# Antibody variants against PatD

The target is the heterocyst frequency control protein PatD, from Cyanophyceae.

Target sequence: MNFSAYQQLKIDLQTLATDLTPLQQESGALVRQGQGFLSFWETQLAPLTGEQLPEKIYSAWRSLHTELYRGLRLLNTDLIFLQGSRSPNTQSQKQQQIQARLAQLDQYCTEIIKLGDRLTPEA

Starting antibody Fv, with each chain numbered sequentially: VH: EVQLVQSGAEVKKPGSSVKVSCKASGGSVSDGAISWVRQAPGQGLEWMGGIIPSLGKINYAQKFQGRVTITADESTSTAYMELSSLRSEDTAVYYCARNKSYYNFGADSWGQGTLVTVSS VL: NFMLTQPHSVSESPGKTVTISCTRSSGFIFVYYVYWYQQRPGSAPTTVIYRNDERPSGVPDRFSGSIDSSSNSASLTISGLKTEDEADYYCQSHEYSKWISVFGGGTKLTVL

Every structure and every shift in binding described here is a computed prediction, not a measurement.

## The heavy-chain loops and light-chain CDR-L1 and CDR-L2

What do heavy-chain Y103K and light-chain F28T do to the starting design?

Result: Computed binding goes down, and the starting design remains the baseline. Aromatic rings in CDR-H3 and CDR-L1 give way to a positive side chain and a small polar one. Neither design can be placed reliably on PatD, so contacts cannot explain the drop.

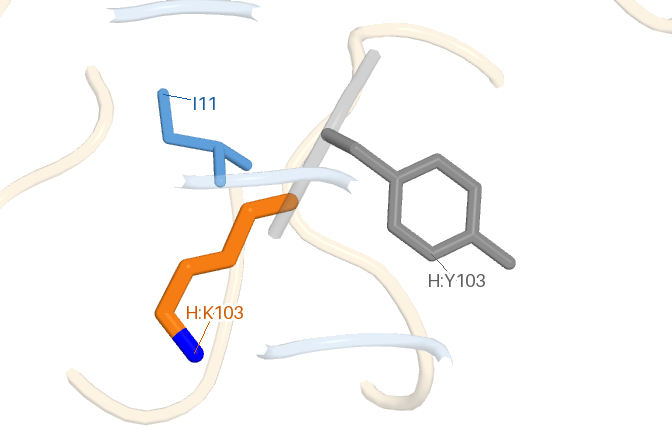
Heavy-chain Y103K near target Ile11, with the old binder laid onto the new pose, the old side chain in gray, the new one in orange and the target in blue. Dashes in these pictures mark polar contacts in a single prediction; the description keeps to bonds found in a majority of the models.

What happens with heavy-chain S54V, in CDR-H2?

Result: Computed binding goes up, and this design becomes the baseline. With Ser54 the antibody has no well-defined position on the target. Val54 rests against target Lys56, Ile57 and Ala60, while its backbone hydrogen-bonds to target Arg118. A branched, nonpolar side chain probably suits this patch better than serine's hydroxyl.

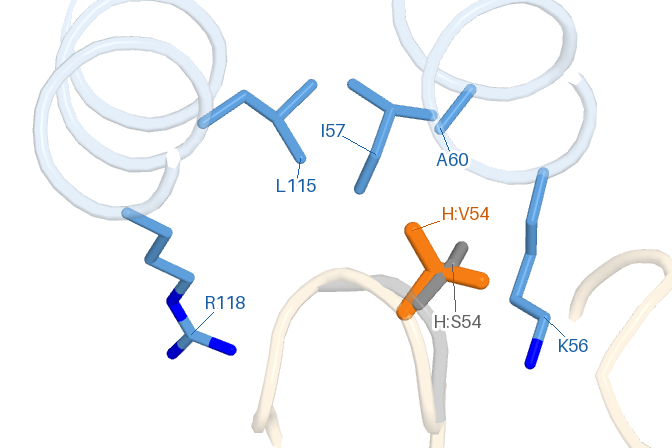
Heavy-chain S54V with target Lys56, Ile57, Ala60, Leu115 and Arg118.

How does light-chain Y33W, in CDR-L1, fare?

Result: Computed binding is about the same, and the baseline stays. Tyr33 lies against target Glu67 and Arg70 and hydrogen-bonds to both. Tryptophan still touches both and keeps the bond to Glu67, but loses the one to Arg70, at no evident cost here.

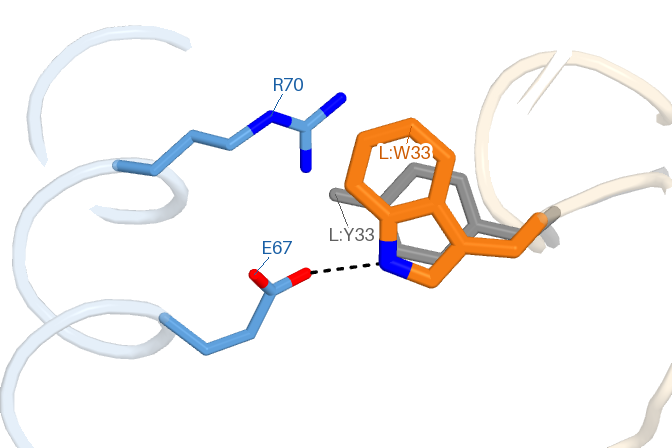
Light-chain Y33W with target Glu67 and Arg70.

What about heavy-chain L55W together with light-chain R51G?

Result: The design is far less likely to bind, by the model, and neither change is kept. In the baseline, heavy-chain Leu55 sits against target Glu111 and Leu115, its backbone hydrogen-bonded to Arg118. Light-chain Arg51, in CDR-L2, has no lasting contact. The variant has no dependable placement. Tryptophan may be too bulky for leucine's space, though glycine could also loosen CDR-L2.

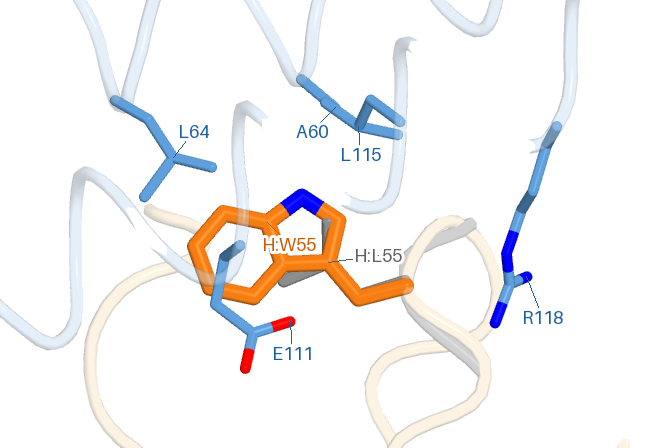
Heavy-chain L55W, laid onto the baseline's pose, with target Ala60, Leu64, Glu111, Leu115 and Arg118.

Does heavy-chain Y102F, in CDR-H3, make a difference?

Result: Computed binding holds roughly steady, so Tyr102 stays. Either ring covers target Ser59, Ala60 and Ser63, and the backbone hydrogen bond to Ser63 persists. Elsewhere, light-chain Tyr96 gains contact with target Gln107. The hydroxyl at heavy-chain position 102 appears dispensable.

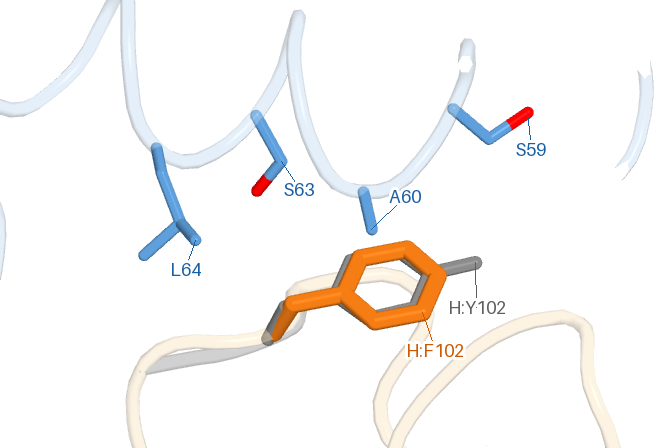
Heavy-chain Y102F with target Ser59, Ala60, Ser63 and Leu64.

What follows from combining heavy-chain S30R and L55Y?

Result: Computed binding goes down sharply, and the baseline stands. Beforehand, Ser30 in CDR-H1 touches target Lys56, and Leu55 meets target Glu111 and Leu115. Afterwards, the model cannot settle on a complex. Both designs with an aromatic ring at position 55 fare badly, which suggests limited room, but each carries another change that could be responsible.

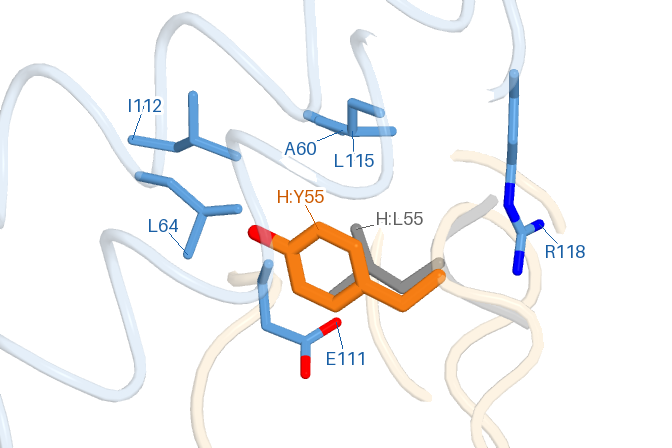
Heavy-chain L55Y, laid onto the baseline's pose, with target Ala60, Leu64, Glu111, Ile112, Leu115 and Arg118.

What is the effect of heavy-chain G56E, in CDR-H2?

Result: By the model, this design is more likely to bind, and it becomes the baseline. Gly56 only grazes target Arg118, whereas glutamate lies along it and forms a salt bridge. Pairing a negative side chain with this positive one is the likely source of the gain.

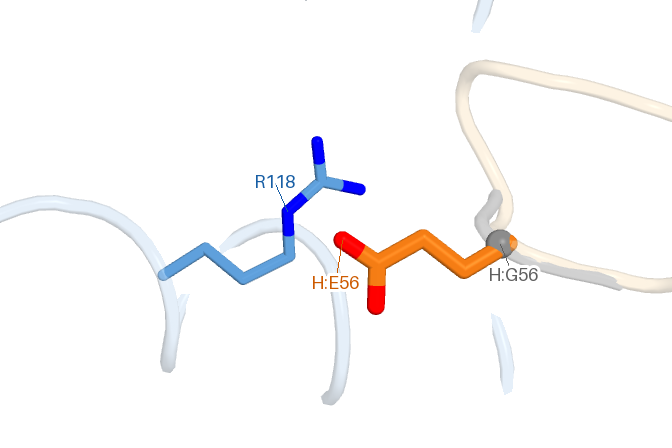
Heavy-chain G56E with target Arg118.

## The light-chain loops and neighbouring CDR-H3

How do light-chain V31A and R51D fare together?

Result: Computed binding goes down, and both changes are dropped. In CDR-L1, Ala31 keeps valine's backbone hydrogen bond to target Gln104 but no longer reaches target Ala100. Arg51 sits near the similarly positive target Arg70 in this baseline; aspartate removes that pairing without making a stable contact. The lost nonpolar contact may outweigh any relief from repulsion, but neither change is tested alone.

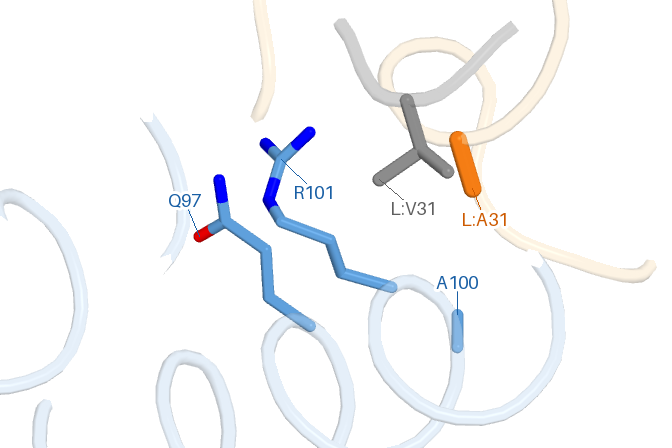
Light-chain V31A with target Gln97, Ala100 and Arg101.

What if heavy-chain Y102R and light-chain Y33R are made at once?

Result: Computed binding goes down steeply, so both tyrosines stay. Heavy-chain Tyr102 covers target Ser59, Ala60 and Ser63, and light-chain Tyr33 hydrogen-bonds to target Glu67 and Arg70. With the arginines, no reliable arrangement emerges. A flexible, charged side chain may replace the heavy-chain ring poorly, and light-chain Arg33 may be repelled by target Arg70; their shares are unknown.

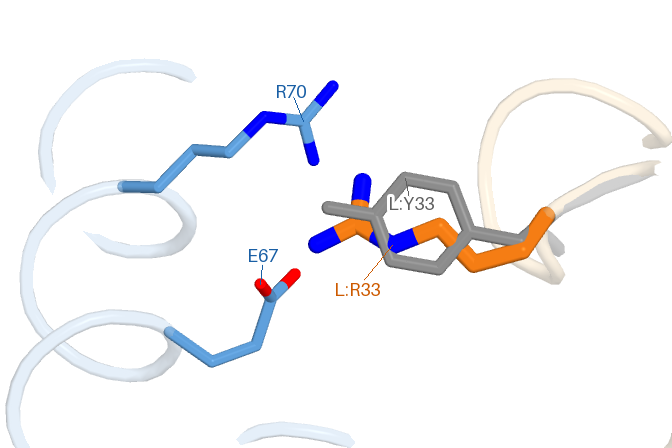
Light-chain Y33R, laid onto the baseline's pose, with target Glu67 and Arg70.

What does light-chain Y33W do now that the baseline carries heavy-chain Glu56?

Result: The model rates it less likely to bind, and Tyr33 is retained. Tryptophan again touches target Glu67 and Arg70 while giving up the hydrogen bond to Arg70. The same loss is harmless in the earlier design, so these contacts do not explain the difference.

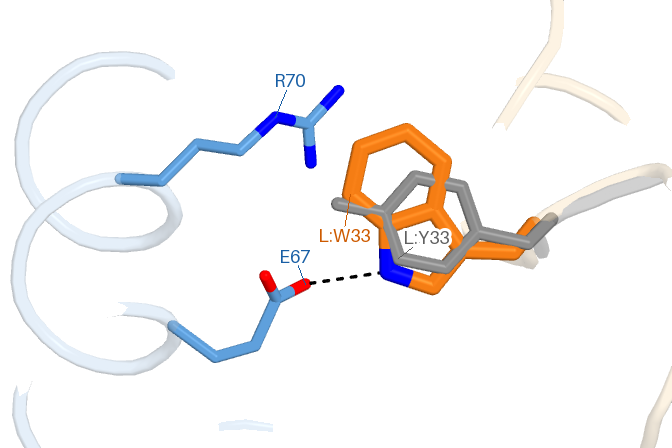
Light-chain Y33W beside target Glu67 and Arg70.

Where does light-chain Y96I, in CDR-L3, lead?

Result: Computed binding goes up, and Ile96 joins the baseline. Tyrosine both touches and hydrogen-bonds to target Gln104; isoleucine keeps the contact without the bond. Meanwhile, light-chain Val31 comes against target Arg101 and gains a backbone hydrogen bond to it. The smaller side chain may let the light-chain loops settle more closely on this helix.

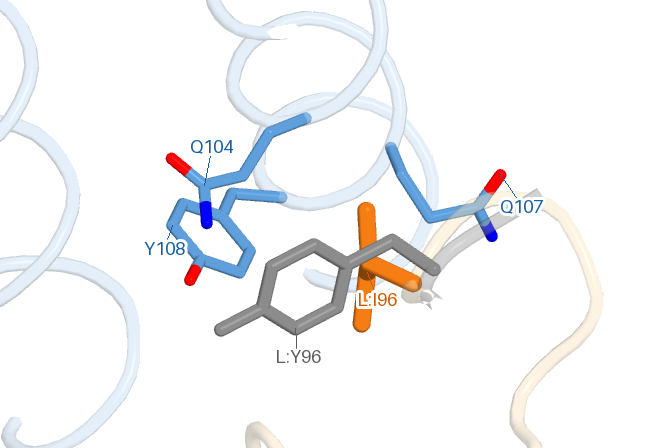
Light-chain Y96I with target Gln104, Gln107 and Tyr108.

## CDR-H2, CDR-H3 and CDR-L1 along the helices

How does heavy-chain V54P compare with the baseline?

Result: Computed binding goes down, and Val54 stays. Proline preserves the backbone hydrogen bond to target Arg118 but loses valine's contact with target Ala60. Light-chain Val31 also loses its bond to target Arg101. With serine and proline both behind valine, this position seems to need the shape to reach Ala60 as well as nonpolar character.

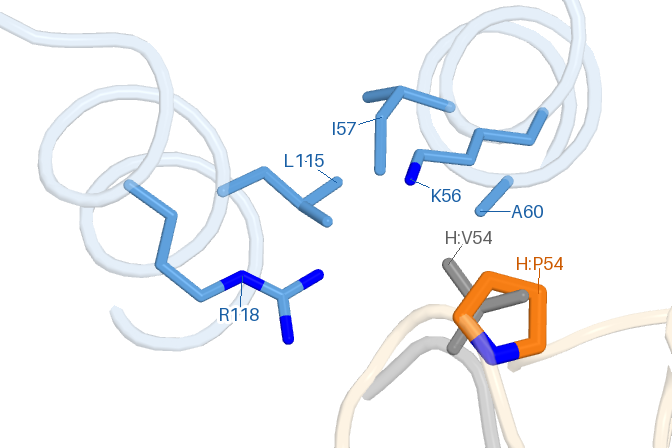
Heavy-chain V54P with target Lys56, Ile57, Ala60, Leu115 and Arg118.

What comes of pairing heavy-chain S101D with light-chain F30G?

Result: The design is more likely to bind, by the model, and both changes enter the baseline. Light-chain Phe30 only brushes target Asp78, Gln97 and Arg101, while glycine makes a backbone hydrogen bond to Arg101. Heavy-chain residue 101 hardly meets target Ser63 before or after. Elsewhere, heavy-chain Val54 gains contact with target Ile57, and heavy-chain Leu55 loses target Glu111. Glycine's flexibility may help CDR-L1 approach the helix, but the credit belongs to the pair.

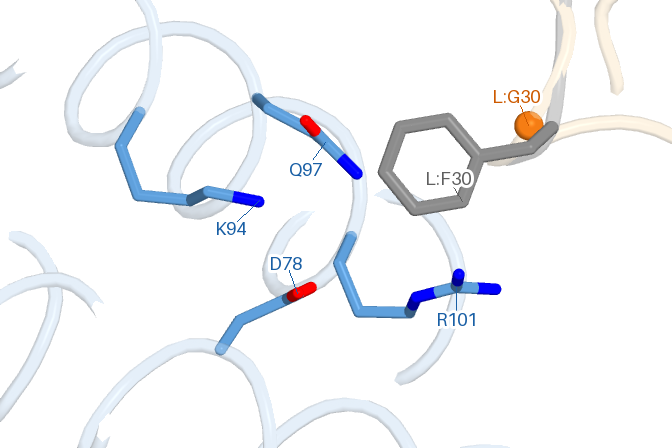
Light-chain F30G with target Asp78, Lys94, Gln97 and Arg101.

How does light-chain Y33W behave on this baseline?

Result: Computed binding is essentially level, and the change is not kept. Tryptophan once more hydrogen-bonds to target Glu67 but not Arg70, while touching both. Heavy-chain Tyr103 picks up contact with target Ser63, without a net benefit.

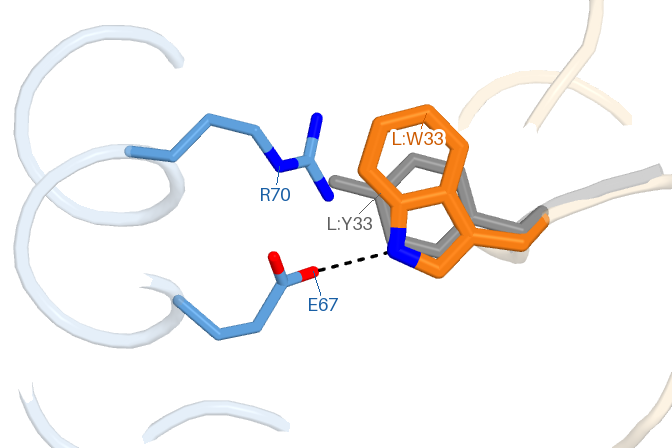
Light-chain Y33W next to target Glu67 and Arg70.

And what about light-chain Y33A?

Result: The design is about as likely to bind, by the model, and the baseline holds. Alanine gives up tyrosine's contacts with target Glu67 and Arg70. Heavy-chain Val54 loses target Ile57, and heavy-chain Glu56 loses its salt bridge to target Arg118. However, target Ser63 gains a hydrogen bond with heavy-chain Asp101 and contact with heavy-chain Tyr103. These gains may compensate, making light-chain Tyr33 less essential than its contacts suggest.

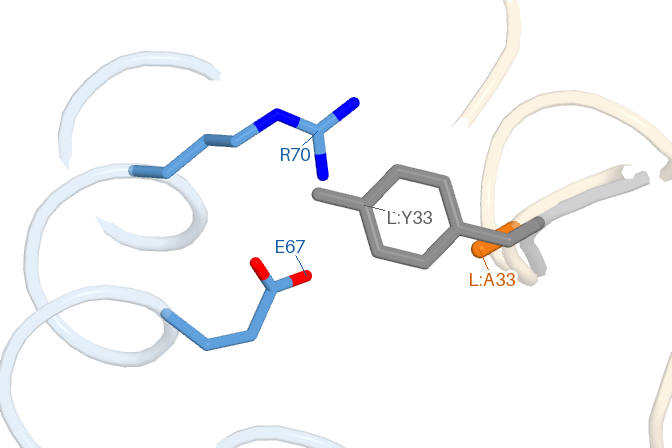
Light-chain Y33A with target Glu67 and Arg70.

What does light-chain F28S do?

Result: Computed binding shows little change, and Phe28 remains. The ring lies against target Gln96 and Gln97, whereas serine meets only Gln97. Light-chain Val31 gains contact with that glutamine too, while heavy-chain Val54 loses target Ile57 and light-chain Ile96 loses target Tyr108. A ring seems optional at this position.

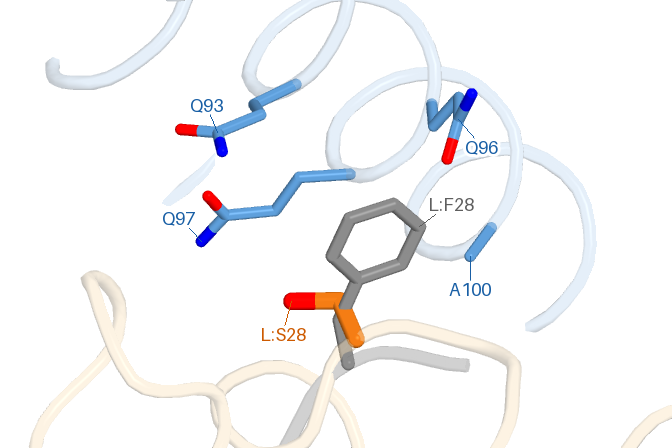
Light-chain F28S with target Gln93, Gln96, Gln97 and Ala100.

What happens when heavy-chain Y102W accompanies light-chain Y33W?

Result: Computed binding goes down, and neither is adopted. Heavy-chain Trp102 still covers target Ser59, Ala60 and Ser63 but loses the backbone hydrogen bond to Ser63. Light-chain Trp33 again lacks the bond to target Arg70. The larger ring may displace the CDR-H3 backbone, though Y33W alone lowers computed binding in one earlier design and may contribute.

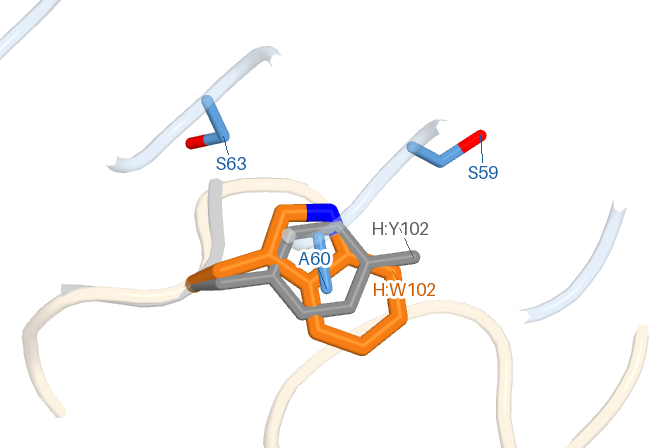
Heavy-chain Y102W with target Ser59, Ala60 and Ser63.

## The whole interface

The best design overall carries heavy-chain S54V, G56E and S101D with light-chain F30G and Y96I. By the model, it is far more likely to bind than the starting design, and its interface is predicted with confidence.

Its sequence: VH: EVQLVQSGAEVKKPGSSVKVSCKASGGSVSDGAISWVRQAPGQGLEWMGGIIPVLEKINYAQKFQGRVTITADESTSTAYMELSSLRSEDTAVYYCARNKDYYNFGADSWGQGTLVTVSS VL: NFMLTQPHSVSESPGKTVTISCTRSSGFIGVYYVYWYQQRPGSAPTTVIYRNDERPSGVPDRFSGSIDSSSNSASLTISGLKTEDEADYYCQSHEISKWISVFGGGTKLTVL

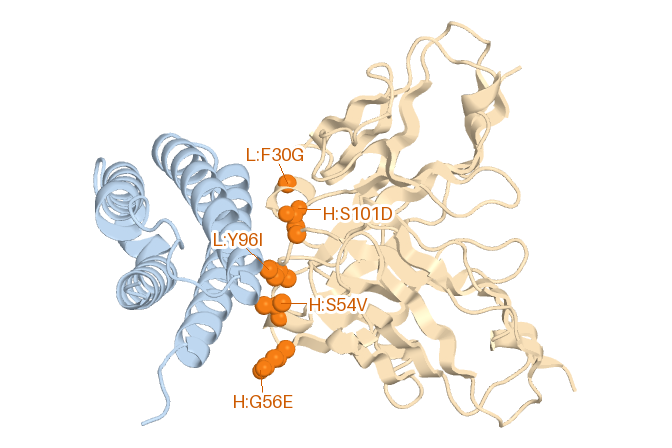
The whole final complex, with PatD in pale blue, the antibody in pale orange and the side chains that differ from the start as orange spheres.

What does PatD want from a binder?

In heavy-chain CDR-H2, the predictions favor a branched, nonpolar Val54 against target Ile57 and Ala60, and a negative Glu56 beside target Arg118. Heavy-chain Leu55 meets target Leu115, and heavy-chain Lys57, never varied, forms a salt bridge with target Glu111.

In CDR-H3, they favor tyrosine or phenylalanine at heavy-chain position 102, with its backbone bonded to target Ser63. Heavy-chain Tyr103 adds a ring against target Glu67 and Tyr108.

On the light-chain side, they favor aliphatic Ile96 against target Gln104, Gln107 and Tyr108, and backbone hydrogen bonds from Gly30 and Val31 to target Arg101 and Gln104, respectively. Gly30 is supported only alongside heavy-chain Asp101. Light-chain Trp99, also never varied, covers target Gln107 and Glu111. Light-chain positions 28 and 33 tolerate small side chains.

The predictions argue against serine or proline at heavy-chain position 54, and show no benefit from tryptophan at light-chain position 33. Less certainly, because the evidence comes from paired changes, they disfavor aromatic rings at heavy-chain position 55, tryptophan at heavy-chain position 102, alanine at light-chain position 31, and positive side chains in place of the interface tyrosines.